Q: What is the target, and where does the binder sit on it?

A: The target is a CobE/GbiG C-terminal domain-containing protein from Acetobacter. The binder, a three-helix protein of 75 residues, lies across a site of helices, strands and loops that mixes hydrophobic patches with positively charged side chains. All structures and binding effects here are computed, and confirming them would take experiments.

Q: The target sequence is: MIVVGMGWRSTALAGSAQELLARSLCMVGVQAPDYIAVPDFKRGDDMPHLLARTWGAELLWIGRAQLQQVQPGCHTASATVMRYVGVASVAEACALAGAGEGAQLCLPRQILCGVTCAVARGDRT

The starting binder is: GNQTMREKVAELLRDEGLEGEEAIRKAFDELYEPMKREYRKEYKETLSEEQIEEKFENDVDDYKGYLLDEQREAQ

Predicted complex (target, then binder):
């Protein structure tokens, strides 16, 4: 199954998120994700719901503990940033956490106009 | 020594009475240069200076945005 992890600034436009998601799926050779994974504190934001509706995907809400657990698997993570901040790429961590144990990152972090996107493959049941 | 971003934020909230978002922004401003120097050392052998600058700015934007959004939702 395919999990897209997303991060965005509050000022990011829905159009940018849709475009980046479409480009990311194209780069990995799939037409739609099974899940879109985002940080759980984004529940009040309309963006995750708009993306899920557009792509026919289910939403996964990723907690901070889960994001921290998957950091070793993130491709863009800097040891320096990990020491100062303790959080790697939001998009990559969401994708890996959503895909579950043994997940593999298919597409590292992509960026467009304040939106980030990454894709992971896993066997979620 | 090298204070973490979360430790600096906690200090600013406690000691200066800043609001959560304000504390996060100031913490990044204060730790920006120390973090960048260490970041350059980390990537000096694998990336050009231009690539390091671009990657660092993207990383900072990603992490700062995450912390700011998390703080807003916590209120």
């Amino acid at each position: 199954m395919i999990v897209v992890g997303m991060g965005w600034r509050s000022t990011a436009l829905a159009g940018s998120a849709q475009e980046l998601l479409a480009r990311s799926l194209c780069m990995v050779g799939v037409q739609a994700p099974d899940y879109i994974a985002v940080p759980d504190f984004k529940r009040g934001d309309d963006m995750p719901h708009l993306l899920a509706r557009t792509w026919g995907a289910e939403l996964l809400w990723i907690g901070r503990a889960q994001l921290q657990q998957v950091q070793p698997g993130c491709h863009t993570a800097s040891a320096t940033v990990m020491r100062y901040v303790g959080v790697a790429s939001v998009a990559e961590a969401c994708a890996l956490a959503g895909a579950g144990e043994g997940a593999q990152l298919c597409l590292p972090r992509q960026i467009l106009c304040g939106v980030t996107c990454a894709v992971a493959r896993g066997d979620r049941t | 020594g090298n204070q973490t971003m979360r430790e600096k934020v906690a200090e600013l909230l406690r000691d200066e009475g800043l609001e959560g978002e304000e504390a996060i922004r100031k913490a990044f401003d204060e730790l920006y240069e120390p973090m960048k120097r260490e970041y350059r050392k980390e990537y000096k052998e694998t990336l050009s200076e231009e690539q390091i600058e671009e990657k660092f700015e993207n990383d900072v934007d990603d992490y700062k945005g995450y912390l700011l959004d998390e703080q807003r939702e916590a209120q």

The first trial combines N to L at position 2, L to F at position 31 and Y to Q at position 39. What happens?

A: Together they are predicted to be harmless, and the start remains the running best. In the binder's opening loop, L2 gives up a hydrogen bond to target Y84 but rests against it and R83. In helix 2, F31 meets target Y84 as leucine does, while Q39 keeps target T80 and loses S78 and V81. Gains and losses could be cancelling.

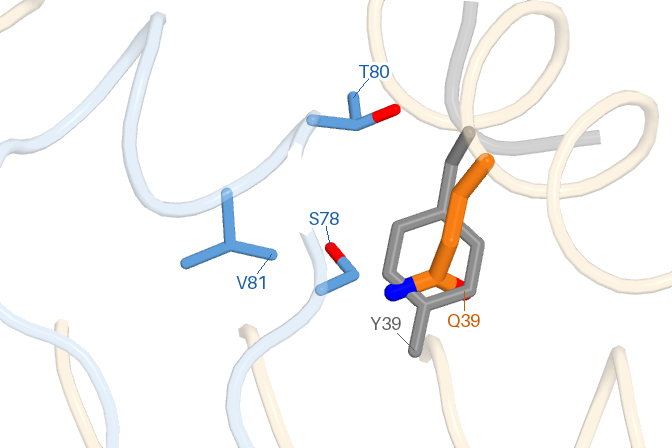
Y to Q at position 39 beside target S78, T80 and V81, with the old side chain gray, the new one orange and target residues blue. Throughout, dashed lines are the polar contacts of just the one model drawn; the discussion ignores those that don't recur across predictions.

Q: What about K to S at position 55, in helix 3?

A: It ranks far better and becomes the running best. The lysine only grazes target T76, whereas serine hydrogen-bonds to target R109 through both side chain and backbone. Nearby, binder E54 gains target I111, and binder N58 bonds to the backbone of target G114. Removing a long, positive side chain near an arginine may let the helix settle differently.

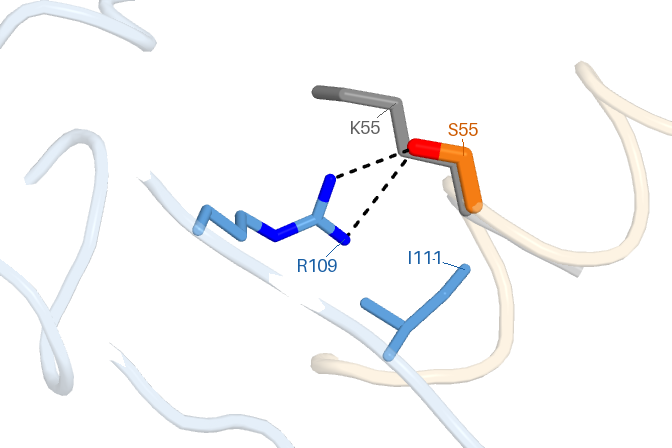
K to S at position 55 near target R109 and I111, with the old binder laid onto the new pose.

Q: And N to W at position 58, one turn along?

A: That is expected to be a much weaker binder. Asparagine hydrogen-bonds to target T116 and the backbone of G114 and V115. Tryptophan lies along target I111 through G114 without those bonds, and binder D59 loses its own bond to target T116. The large ring apparently cannot make up for the polar contacts.

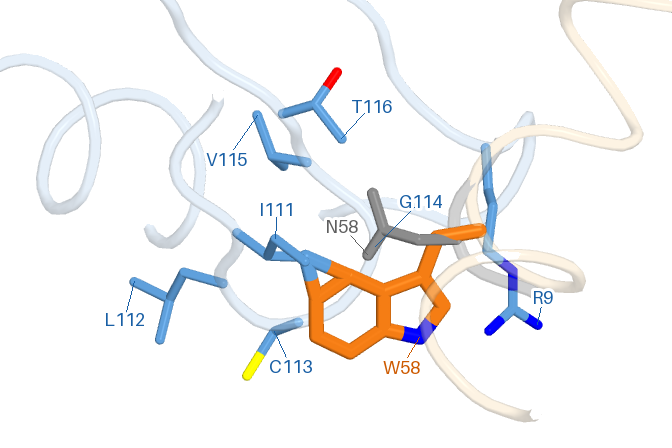
N to W at position 58, with target R9 and I111 through T116.

Q: How does N to I at position 58 fare?

A: It ranks worse than the running best. Isoleucine touches target W8, G114, V115 and T116, but its side chain cannot replace asparagine's hydrogen bonds. The bond from binder D59 to target T116 goes again. This spot seems to prefer a polar group.

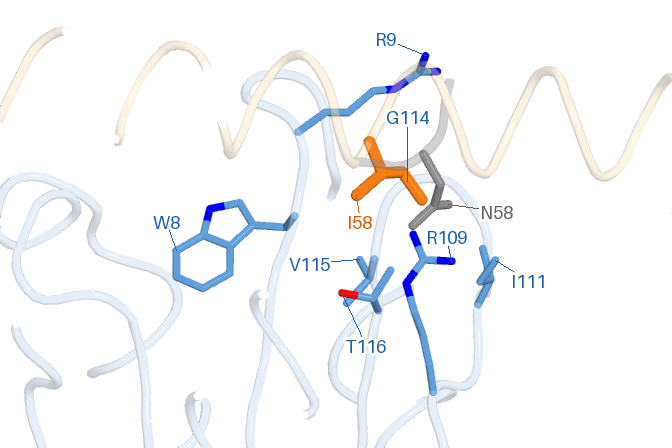
N to I at position 58, near target W8, G114, V115 and T116.

Q: What does M to Q at position 35, in helix 2, do?

A: The change is predicted to be very harmful. Methionine nestles against target V81 and Y84, and a polar amide probably suits that hydrophobic patch poorly. The variant cannot be placed reliably on the target, so its contacts are unknown.

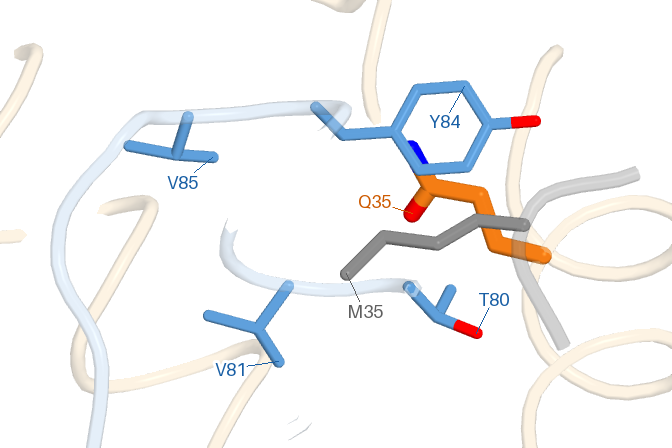
M to Q at position 35, with target T80, V81, Y84 and V85.

Q: And D to K at position 62, in helix 3?

A: It ranks far worse. Aspartate forms a salt bridge with target K42, bonds to the backbone of W8 and touches G7 and V90. Lysine would put a positive charge beside the target's lysine, so repulsion is a likely cause, though the variant's placement is too uncertain to show it.

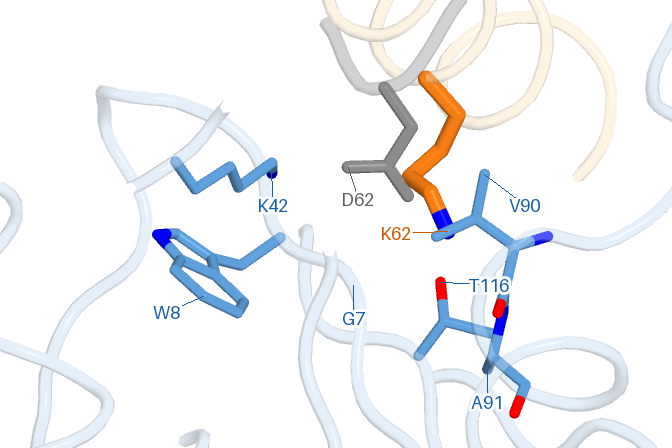
D to K at position 62 near target G7, W8, K42 and V90, with the variant laid onto the earlier design's pose.

Q: What comes of Y to G at position 63, next door?

A: This is predicted to be helpful, and it joins S55 in the running best. Tyrosine leans on target V81 and V85, while glycine hardly reaches V85. Elsewhere, binder F28 gains target V85, binder Y39 gains target T80, and binder E54 bonds to the backbone of target C113. Some contacts go, including the backbone bond from binder S55 to target R109. Removing the ring may let the surrounding residues fit more closely.

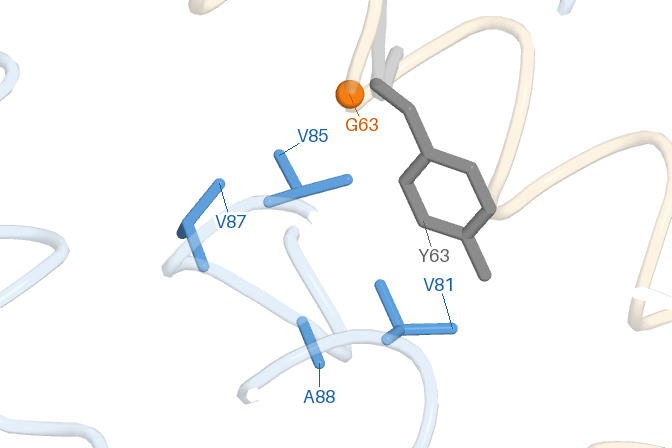
Y to G at position 63, with target V81, V85, V87 and A88.

Q: How about R to E at position 6, in helix 1?

A: A weaker binder is expected. Arginine donates a hydrogen bond to the backbone of target V85, which glutamate's side chain cannot do, and the new residue finds no lasting partner. Binder D69 also loses touch with target R64. The missing backbone bond is a plausible cause.

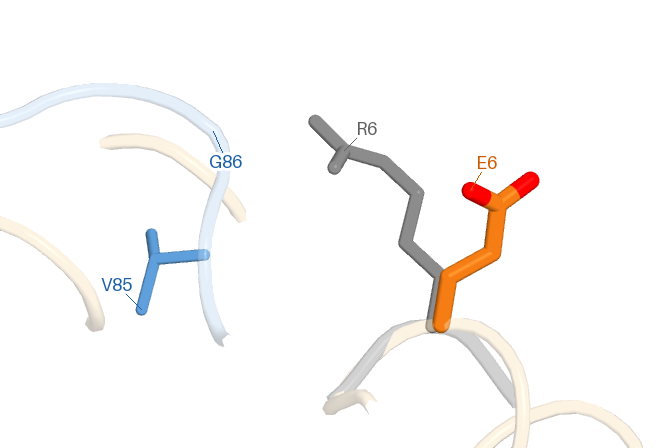
R to E at position 6, beside target V85 and G86.

Q: What happens with Y to D at position 66, in helix 3?

A: The design ranks far worse. Tyrosine fits against target F41, R64, L67 and V87 and hydrogen-bonds to Q68. Aspartate gains a salt bridge with target R64 but no longer reaches L67, V87 or Q68. A charge pair seems a poor substitute for covering this largely hydrophobic patch.

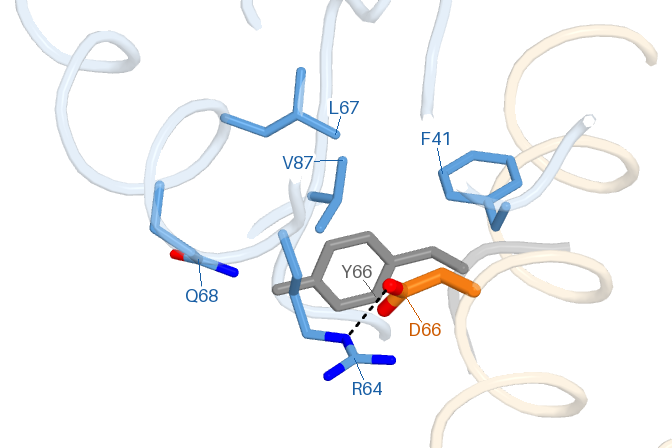
Y to D at position 66, with target F41, R64, L67, Q68 and V87.

Q: And E to Y at position 54, earlier in that helix?

A: It is predicted to be harmful. Tyrosine keeps target I111 and spreads onto C113 and G114, without glutamate's bond to the C113 backbone. Distant contacts shift too: some appear, but binder R6, Y39 and E42 lose contacts with target V85, T80 and A79, respectively. The bulky ring may nudge the whole binder out of position.

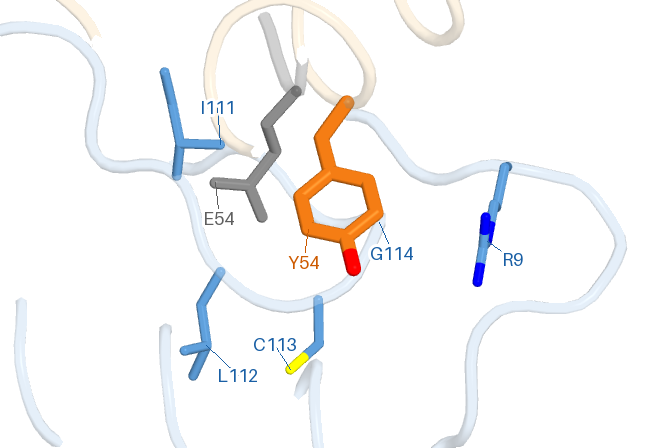
E to Y at position 54, with target R9 and I111 through G114.

Q: What does N to E at position 58 do?

A: It ranks about level with the running best, so asparagine stays. Glutamate trades the bond to the target's G114 backbone for bonds to T116 and the W8 backbone, plus a salt bridge with R109. Set beside tryptophan and isoleucine, this suggests that the position needs polar bonds but can change partners.

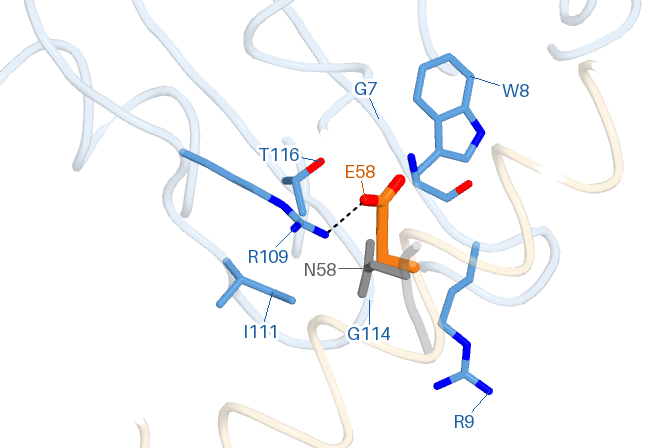
N to E at position 58, near target W8, R109, G114 and T116.

Q: And E to D at position 19?

A: The change is predicted to be harmless and is not carried forward. Neither side chain makes lasting contact with the target from this binder loop, and the charge stays the same.

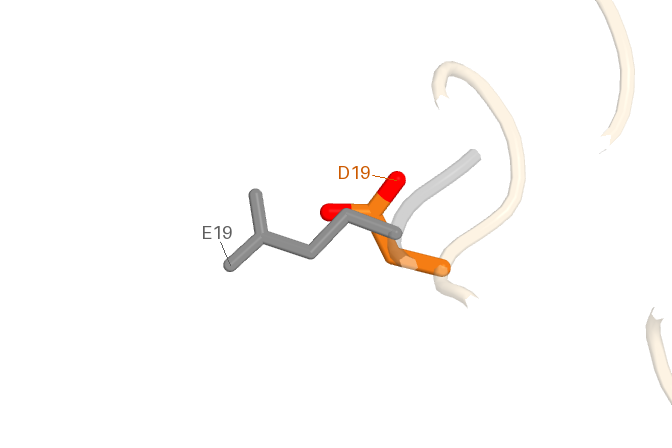
E to D at position 19, with no target residue close enough to be drawn.

Q: The next trial combines N to Q at position 2, L to M at position 13 and I to V at position 24. How does it fare?

A: It is expected to be a stronger binder, and all three changes enter the running best. Binder Q2 keeps the backbone hydrogen bond to target R83 and adds contact with Y84. Positions 13 and 24, in helices 1 and 2, have no persistent target contact before or after, though they could affect the binder's own packing. No single change can be given the credit.

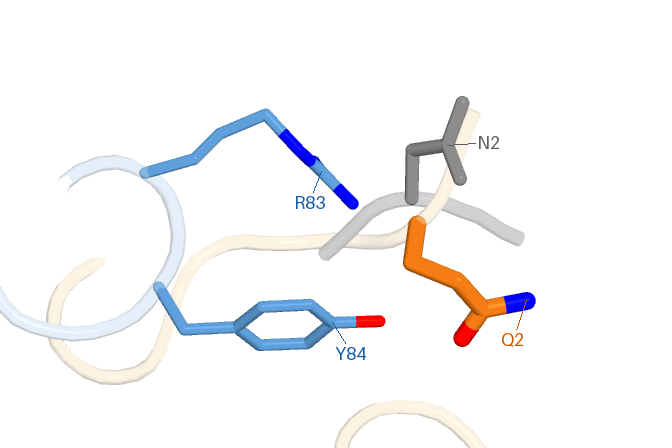
N to Q at position 2, beside target R83 and Y84.

Q: What about E to M at position 54?

A: It ranks about the same, and glutamate stays. Methionine keeps target I111 but drops the bond to the C113 backbone. That bond therefore looks dispensable, which points to shape or bulk as the trouble with tyrosine here.

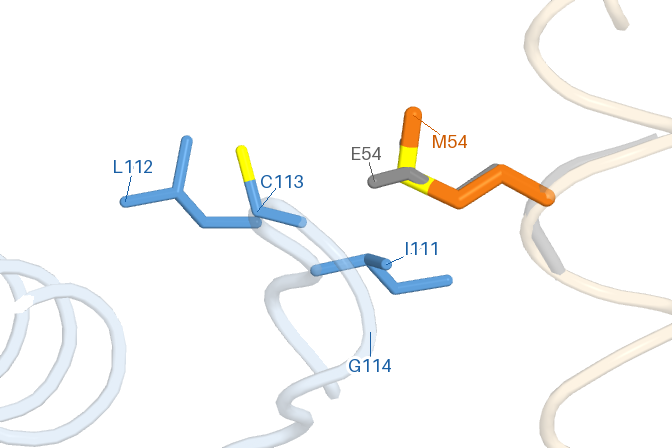
E to M at position 54, with target I111 through G114.

Q: How does Y to R at position 66 do?

A: This one is predicted to be very harmful. Arginine still reaches target R64, L67 and V87 and bonds to Q68, but it loses F41. The salt bridge from binder D62 to target K42 also goes. A positive charge beside target R64 may hurt, but since aspartate also fares badly, the missing aromatic ring is the likelier shared cause.

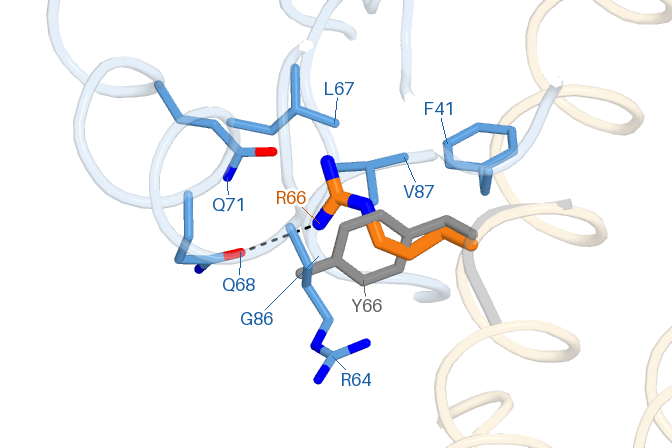
Y to R at position 66, near target F41, R64, L67, Q68 and V87.

Q: And E to Q at position 73, near the end of helix 3?

A: Predicted binding is essentially unchanged, and the running best stands. Glutamine gives up the salt bridge with target R64 and only brushes it. Binder E70 takes over the bridge, which may offset the loss.

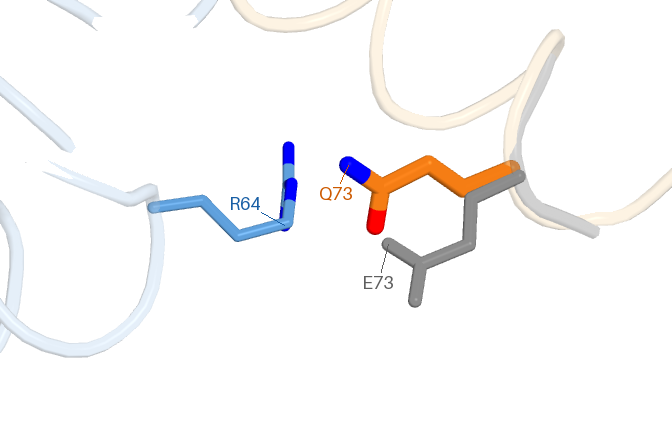
E to Q at position 73, beside target R64.

Q: What comes of combining Y to T at position 39, E to D at position 42 and E to Q at position 70?

A: The combination ranks far worse. In helix 2, tyrosine covers target S78, T80 and V81, which threonine scarcely reaches. Binder D42 keeps glutamate's hydrogen bonds to target S78, A79 and T80 but loses its close packing. In helix 3, Q70 still touches target R64. Binder R6 also loses its bond to target V85, and binder Y66 loses target L67. The shorter side chains may loosen the fit, but this trial cannot separate the three changes.

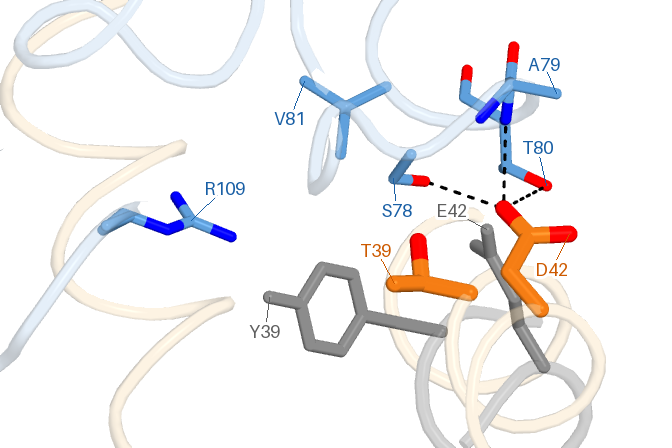
E to D at position 42 and Y to T at position 39, near target S78, A79, T80 and V81.

Q: Which design is best overall?

A: It is the one carrying K to S at position 55, Y to G at position 63, N to Q at position 2, L to M at position 13 and I to V at position 24. It ranks far better than the start, and its interface is predicted with confidence.

Its sequence is: GQQTMREKVAELMRDEGLEGEEAVRKAFDELYEPMKREYRKEYKETLSEEQIEESFENDVDDGKGYLLDEQREAQ

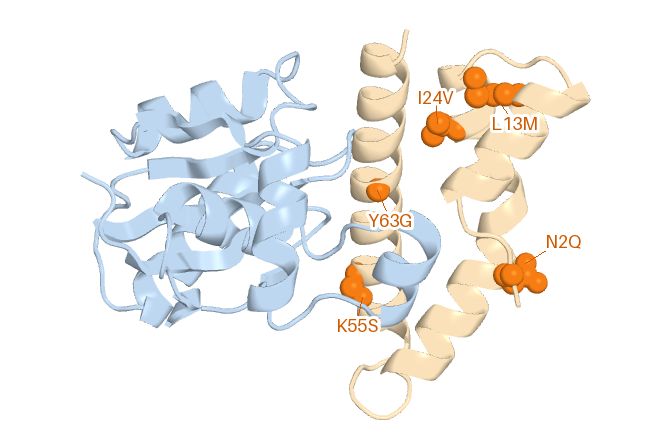
The whole final complex, with the target pale blue, the binder pale orange and the side chains that differ from the start as orange spheres.

Q: So what does this target want from a binder?

A: The predictions favor hydrophobic cover in two places: methionine at binder position 35 against target Y84, and tyrosine at 66 against target F41, L67 and V87. Around these, they favor aspartate at binder position 62 facing target K42, arginine at 6 for the target's V85 backbone, and a polar residue such as asparagine or glutamate at 58 near target T116. Small residues do better at binder positions 55 and 63, where serine and glycine outrank lysine and tyrosine.

Binder Y39 and E42 hold the target stretch from S78 to V81, though the evidence comes only from combined changes, one of which tolerates glutamine at 39. Binder positions 19 and 73 accept conservative changes, and 54 accepts methionine.

The changes to avoid, by these predictions, are reversing the charge at binder position 6 or 62, replacing the ring at 66 with a charged side chain, making 35 polar, making 58 hydrophobic and placing a bulky ring at 54.